Minibinder variants against a Toprim domain-containing protein

This site asks a binder to cover exposed hydrophobic side chains that lie among acids, lysines and loop backbone, all of which need partners if they lose their water. The target is a Toprim domain-containing protein from a Euryarchaeota archaeon, and the binder is a helical design of 78 residues. All structures and binding effects here are model predictions, and experiments might show otherwise.

Target sequence: MSSKFSKKWLIKIASAFEISKEKNRDGLPILVEGKRDKDFLLELGFSGTIEVLNRGWSLEKLAIYLLEKNQVISENKKPILSLLMDWDRTGEKLQKKLVQIFSSMDEIVDETLRNELIRTLNGRTKTVEGIRFILSELQELMD

Starting binder: SQEEVKRQIQEQVDLILKRIAAGGLNSKTFRKELMKFLAKLMAIPGSTHAQRRAARAVVIRAFLAERKAAGREHEDRQ

The two are predicted to dock like this:
Amino acid sequence: MSSKFSKKWLIKIASAFEISKEKNRDGLPILVEGKRDKDFLLELGFSGTIEVLNRGWSLEKLAIYLLEKNQVISENKKPILSLLMDWDRTGEKLQKKLVQIFSSMDEIVDETLRNELIRTLNGRTKTVEGIRFILSELQELMD
Amino acid sequence: SQEEVKRQIQEQVDLILKRIAAGGLNSKTFRKELMKFLAKLMAIPGSTHAQRRAARAVVIRAFLAERKAAGREHEDRQ
């Protein structure tokens, strides 16, 4: 009983994922670093497109592919994708570089999920797949 | 004017399409030159978001088609 209500940060994390799942179901792709990150999101019930950075391509080739795949020729200024690199040293560099690349192509990325995870996890893990340590609790809260 | 904007867009598209057709873009040149040209295209004053996206789509498709025809898809892995 006490452990459940003392976990306000778990509720915040579950809420952030629920919002992101809705956006993803409605057509916003999510780009993560690796397959284990994708598998984790699939276990949380993400049902839309999840792209993986680690596929043997340069960042530029990946960006060109994603632009070609996800662009709608219209005046809408919605984000082209949700960008969710890890927040260890390497992931921070990847996040920054990809934001710069998409910005130079006149596109914005959605960083809302990532920013909420960083703030609320408060260092408990520095990777998307590392959130797996609370997978069961999240699944219970999100359904 | 929108006529001048359309002319500037077409001029930049034609320049990069000519560069793509000439060949010689390797993985490192691809990352530098293509991105630089696309950034210039995105910065044309007075252009609308849809105009920029349409022009970008033409350039990207031409580049991807050229690399596929030339068999250089593997050069882009790094």

At the start, binder helix 2 lays R31, M35, L38 and M42 across target E60, I64, M105 and D106. Binder T48 and the beginning of helix 3 meet the target loop around E75, while binder R52, R53 and R56 pair with target D106 or E107. Farther along, binder I60 and L64 cover target L67 and E68. Each variant is compared with the parent, the best design so far.

As a variant of the starting design, R to Q at position 31 with R to E at position 56 is predicted to be a far weaker binder. In the parent, R31 rests against target E60. R56 lies against target L67, forms a salt bridge with E107, and hydrogen bonds to Q71 and the M105 backbone. The variant cannot be placed reliably on the target, and this comparison does not separate the two substitutions.

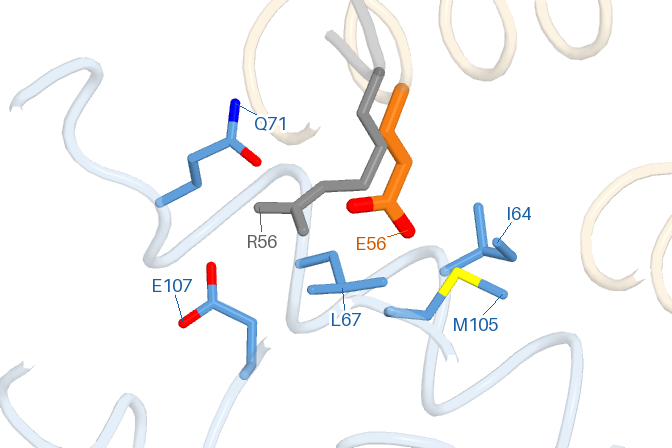
R to E at position 56, overlaid on the parent's pose, with the old side chain gray, the new one orange, and target I64, L67, Q71, M105 and E107 blue. These views use one predicted model apiece and draw its polar contacts as dashes; the discussion ignores those that don't recur across predictions.

R to E at position 56 alone: likely a far poorer binder than the parent. Again no dependable pose emerges, so this substitution suffices for a large loss. Glutamate cannot donate arginine's hydrogen bonds, and it probably repels target E107. The starting design remains the parent.

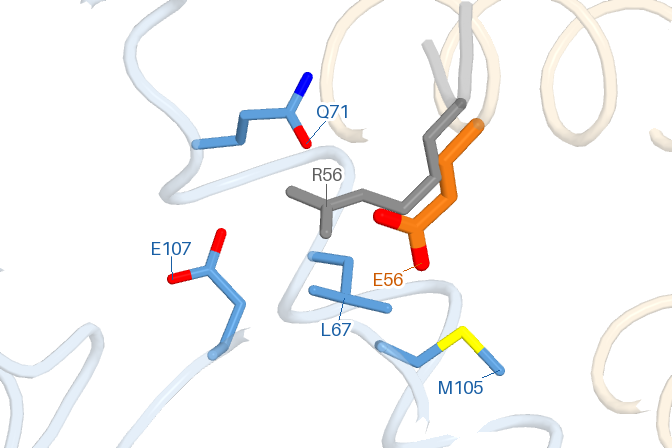
R to E at position 56, overlaid on the parent's pose beside target L67, Q71, M105 and E107.

If R is changed to E at position 77, binding is likely to be far better. This residue, in the binder's terminal loop, grazes target G56 and W57 as arginine and S58 as glutamate. Such slight contacts do not explain the gain, though an acid may suit nearby target K61 better than another positive charge. This variant becomes the parent.

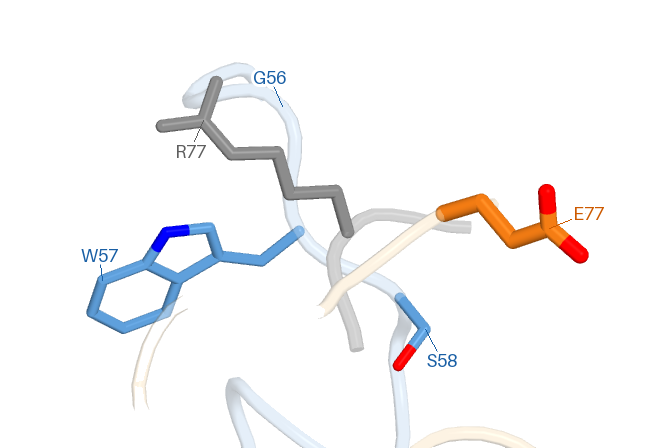
R to E at position 77, with target G56, W57 and S58.

Consider S to A at position 27 with F to Y at position 63. Predicted affinity is raised relative to the parent. On helix 2, S27 has no lasting contact, whereas A27 sits against target E60 and K61. On helix 3, Y63 settles on target I64, which F63 only brushes. Closer packing at either position could contribute, and both substitutions are carried forward.

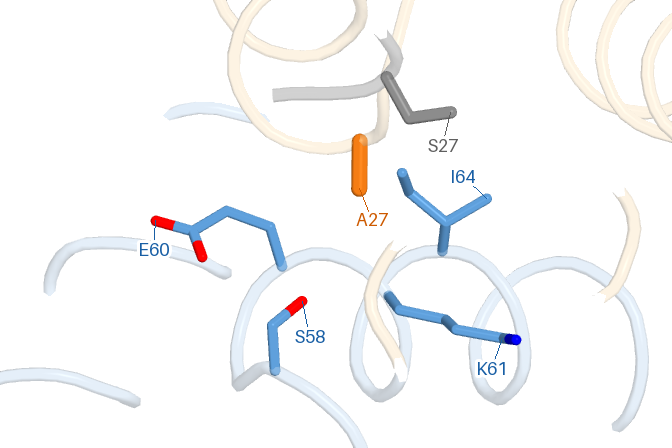
S to A at position 27, with the old binder overlaid on the new pose beside target S58, E60, K61 and I64.

The variant with K to Q at position 28 and R to K at position 56 is predicted to bind about as well as the parent. Residue 28 skims target E60 either way. K56 keeps the packing on target L67, the salt bridge to E107 and the bond to the M105 backbone. It also bonds to the D106 backbone, which binder H49 releases. Set beside the glutamate result, this suggests that positive charge matters more here than arginine's shape. Neither substitution is kept.

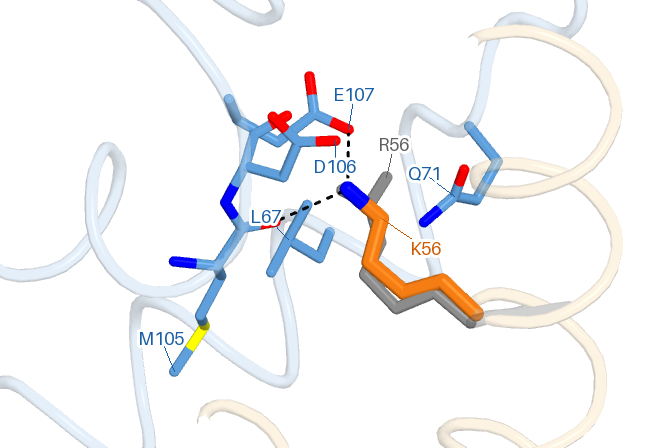
R to K at position 56, with target L67, Q71, M105, D106 and E107.

R to K at position 61 with H to W at position 74: likely a far poorer binder than the parent. On helix 3, K61 loses arginine's salt bridge to target E68. On helix 4, W74 packs against target K61 and Y65 and makes a backbone hydrogen bond with that lysine, which H74 hardly reaches. Meanwhile binder I60, D76 and E77 lose contacts with target E68, S58 and W57, respectively. The broken bridge, displacement by the bulky ring, or both may be responsible.

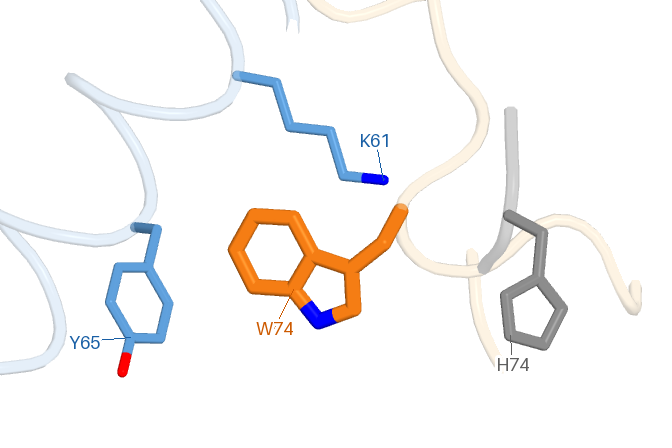
H to W at position 74, with the old binder overlaid on the new pose beside target K61 and Y65.

If R is changed to K at position 31, binding is likely to be poorer. Both side chains lie against target E60, I101 and M105, but lysine loses the salt bridge to E60 and the hydrogen bond to S104. Arginine's broad guanidinium group can serve both partners, which apparently outweighs its closeness to the like charge of target K97. R31 stays.

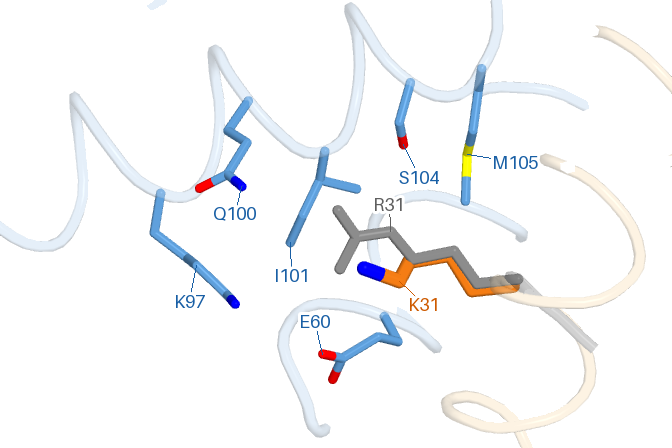
R to K at position 31, with target E60, K97, Q100, I101, S104 and M105.

Consider A to Y at position 54. Predicted affinity is essentially unchanged. The ring reaches from helix 3 to target I73, where alanine has no steady contact, but binder Y63 comes off target I64. The two changes may offset each other, and the parent stands.

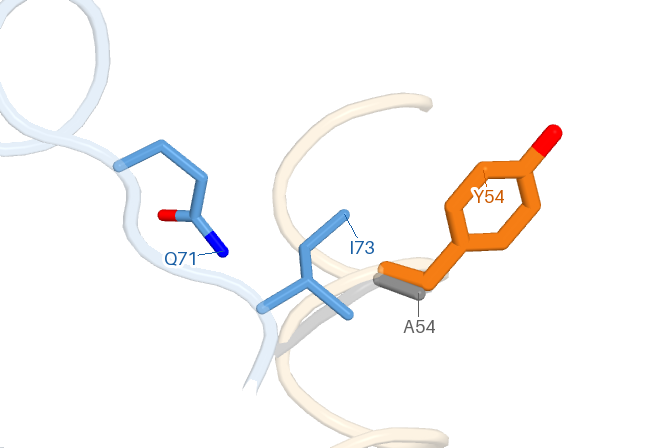
A to Y at position 54, with target Q71 and I73.

As a variant of the parent, A to Y at position 57 is expected to be about equally effective. Alanine, on helix 3, just brushes target Q71, while tyrosine lies against E68 and Q71. Covering these polar side chains seems to earn little, and the substitution is not kept.

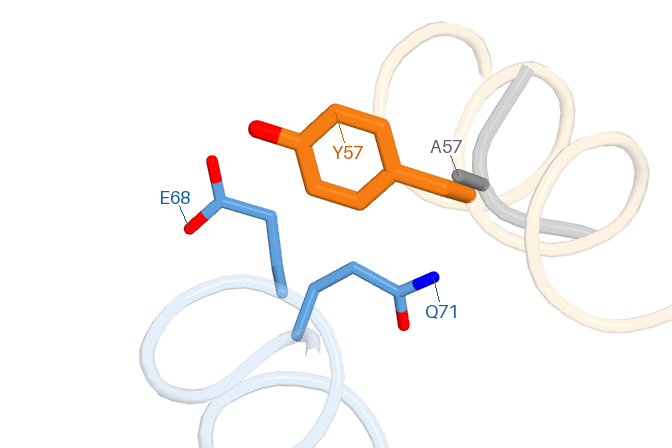
A to Y at position 57, with target E68 and Q71.

M to L at position 42: likely on par with the parent. The shorter, branched leucine gives up methionine's contact from helix 2 to target D106, and binder H49 loses its bond to the D106 backbone. Neither contact appears essential, though M42 is retained.

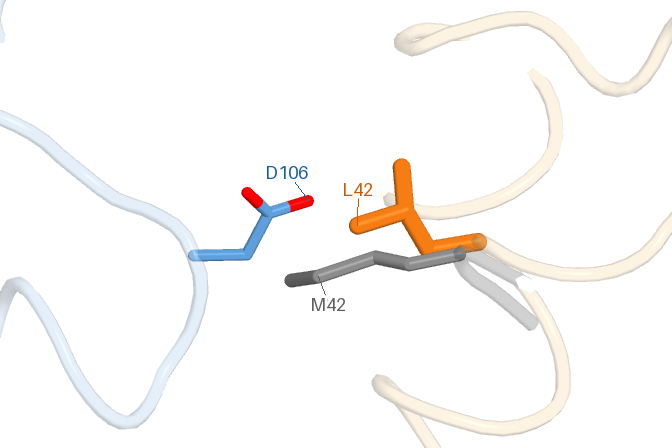
M to L at position 42, with target D106.

If A is changed to N at position 57, binding is likely to be comparable. Asparagine gains a hydrogen bond to target Q71, but binder R61 loses its salt bridge to target E68. Binder H49 also switches from the backbone of target D106 to its side chain. This looks like an even exchange of polar contacts, and the parent is unchanged.

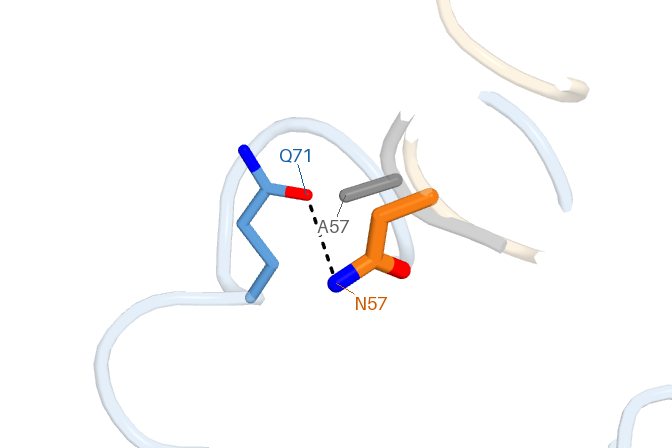
A to N at position 57, with target Q71.

Consider R to K at position 53. Predicted affinity is raised. This helix 3 residue keeps its salt bridge to target E107, moves its hydrogen bond from the backbone of K78 to that of V72, and now rests on I73. Binder T48 and H49 engage target E75, although binder R52 and H49 lose bonds to target D106 and binder R31 leaves target M105. A better seat on the E75 loop may account for the gain. This variant becomes the parent.

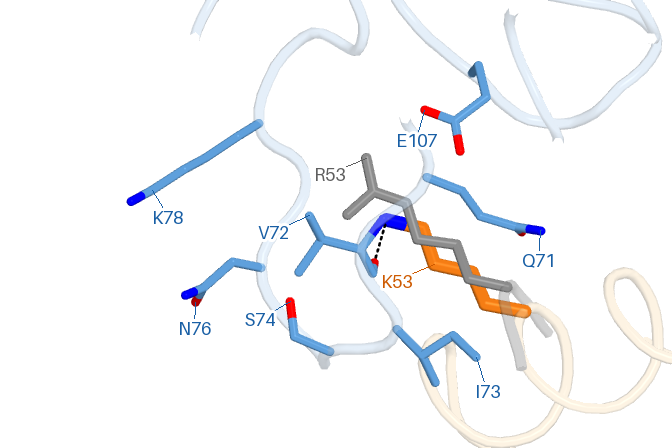
R to K at position 53, with target V72, I73, K78, E107 and neighbouring loop residues.

The variant with A to L at position 57 is predicted to match the new parent. Alanine grazes target Q71 and I73, while leucine packs against E68 and Q71. Binder R31, K53 and Y63 also gain contacts. Aromatic, polar and aliphatic replacements have now all made little difference, so this position appears permissive. A57 stays.

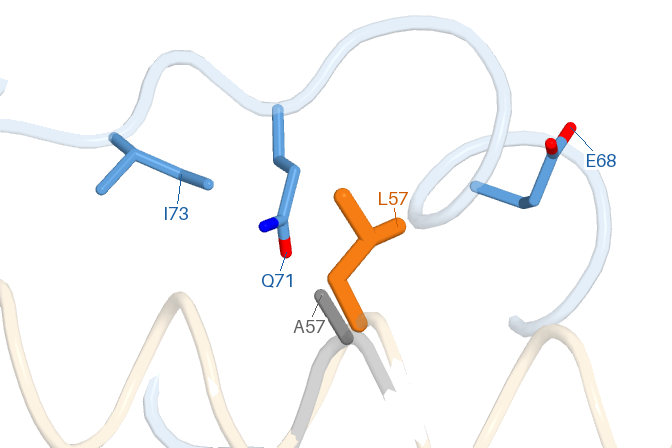
A to L at position 57, with target E68, Q71 and I73.

A to S at position 27: likely a poorer binder than the parent. Serine still lies against target E60 and K61 and adds a hydrogen bond to S58, while binder M42 and Y63 regain packing. The contacts alone do not explain the loss, but stripping water from the hydroxyl may cost more than its bond returns. Because Y63 is present in both designs, this reversal isolates a preference for alanine.

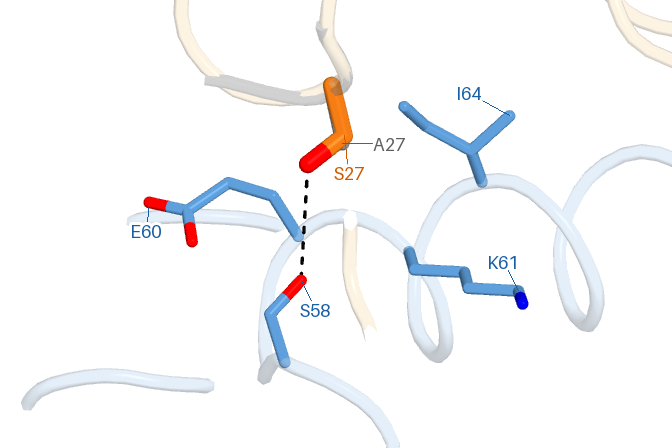
A to S at position 27, with target S58, E60, K61 and I64.

If M to K at position 35 and K to S at position 53 are made together, binding is likely to be comparable. Residue 35 touches target S104 either way. S53 stays on target I73 but loses the V72 hydrogen bond and the E107 salt bridge, and binder R31 loses its bridge to target E60. These bonds may be dispensable, or K35 may compensate in a way the contacts do not show. Neither substitution is kept.

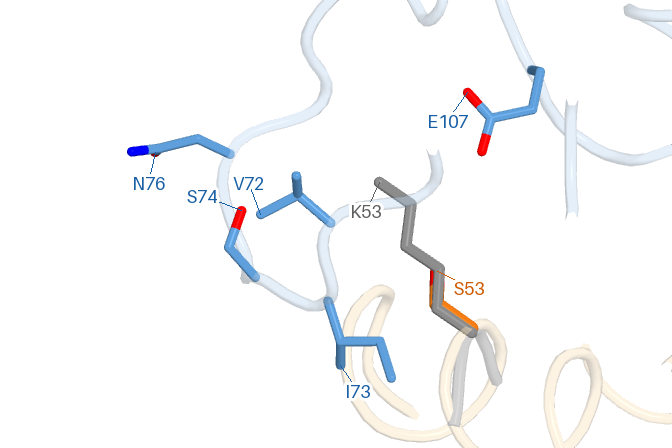
K to S at position 53, with target V72, I73, S74, N76 and E107.

Consider F to L at position 30. Predicted affinity is greatly lowered. Phenylalanine reaches from helix 2 onto target I64, while leucine makes no lasting contact. Binder R31 and L34 move onto I64, and binder A27 and K28 lose their packing around target E60. The ring probably sets how this end of the helix sits, and F30 stays.

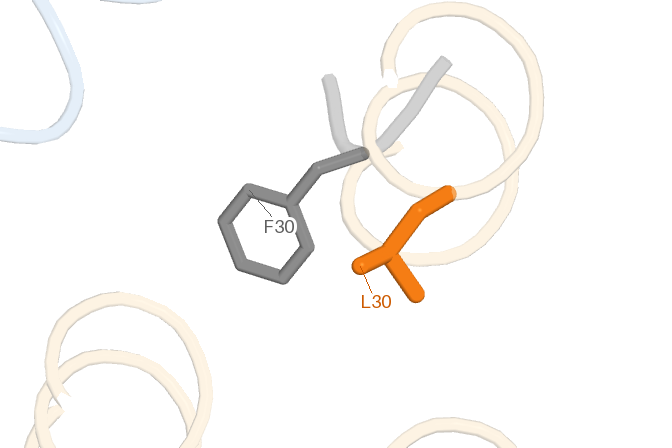
F to L at position 30, with the old binder overlaid on the new pose.

As a variant of the parent, A to T at position 27 with A to L at position 54 is predicted to be a weaker binder. T27 keeps alanine's contacts, adds target I64 and hydrogen bonds to S58. Residue 54 only skims target I73 in either form. The resemblance to serine points toward the hydroxyl at position 27, but this pair does not isolate the cause. The parent stands.

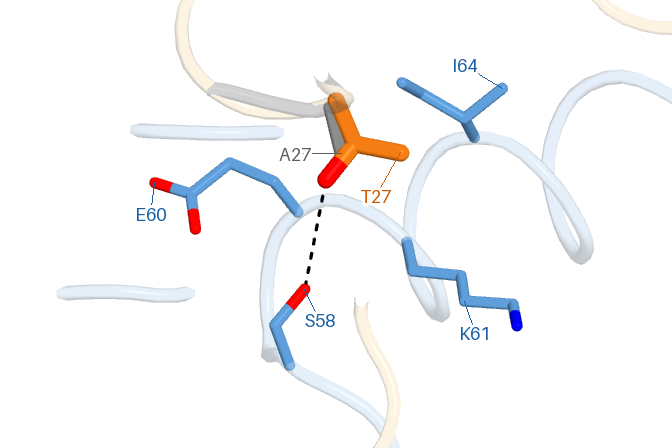
A to T at position 27, with target S58, E60, K61 and I64.

The best design overall carries S to A at position 27, R to K at position 53, F to Y at position 63 and R to E at position 77. It is predicted to bind far better than the start. In its confidently modelled interface, binder E77 rests on target W57 and forms a salt bridge with target K61.

Final binder: SQEEVKRQIQEQVDLILKRIAAGGLNAKTFRKELMKFLAKLMAIPGSTHAQRKAARAVVIRAYLAERKAAGREHEDEQ

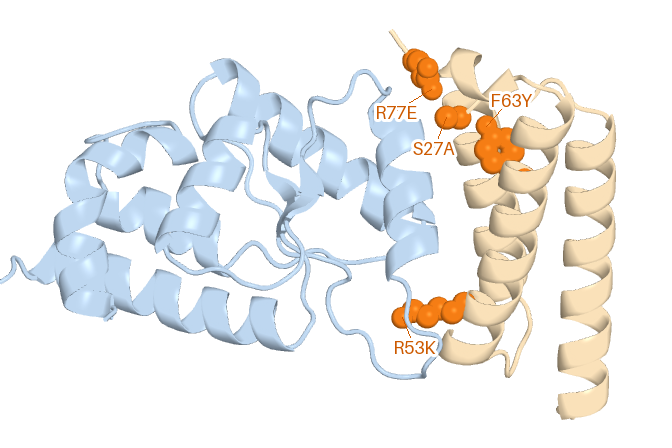
The whole final complex, with the target pale blue, the binder pale orange, and side chains that differ from the start as orange spheres.

On binder helix 2, the predictions favor a small nonpolar alanine at position 27, phenylalanine at 30 against target I64, and arginine at 31 between target E60 and S104. On helix 3 they favor either arginine or lysine at 56, facing target E107, and lysine over arginine at 53, although serine is tolerated there alongside K35. In the tail they strongly favor glutamate over arginine at 77, near target K61. Tyrosine at 63 is retained without separate evidence of benefit.

The predictions argue against an acid at position 56, leucine at 30, lysine at 31, a hydroxyl at 27, and the combination of lysine at 61 with tryptophan at 74. Positions 42, 54 and 57 accept the single substitutions tried, but added contact from 54 or 57 brings no predicted gain in affinity.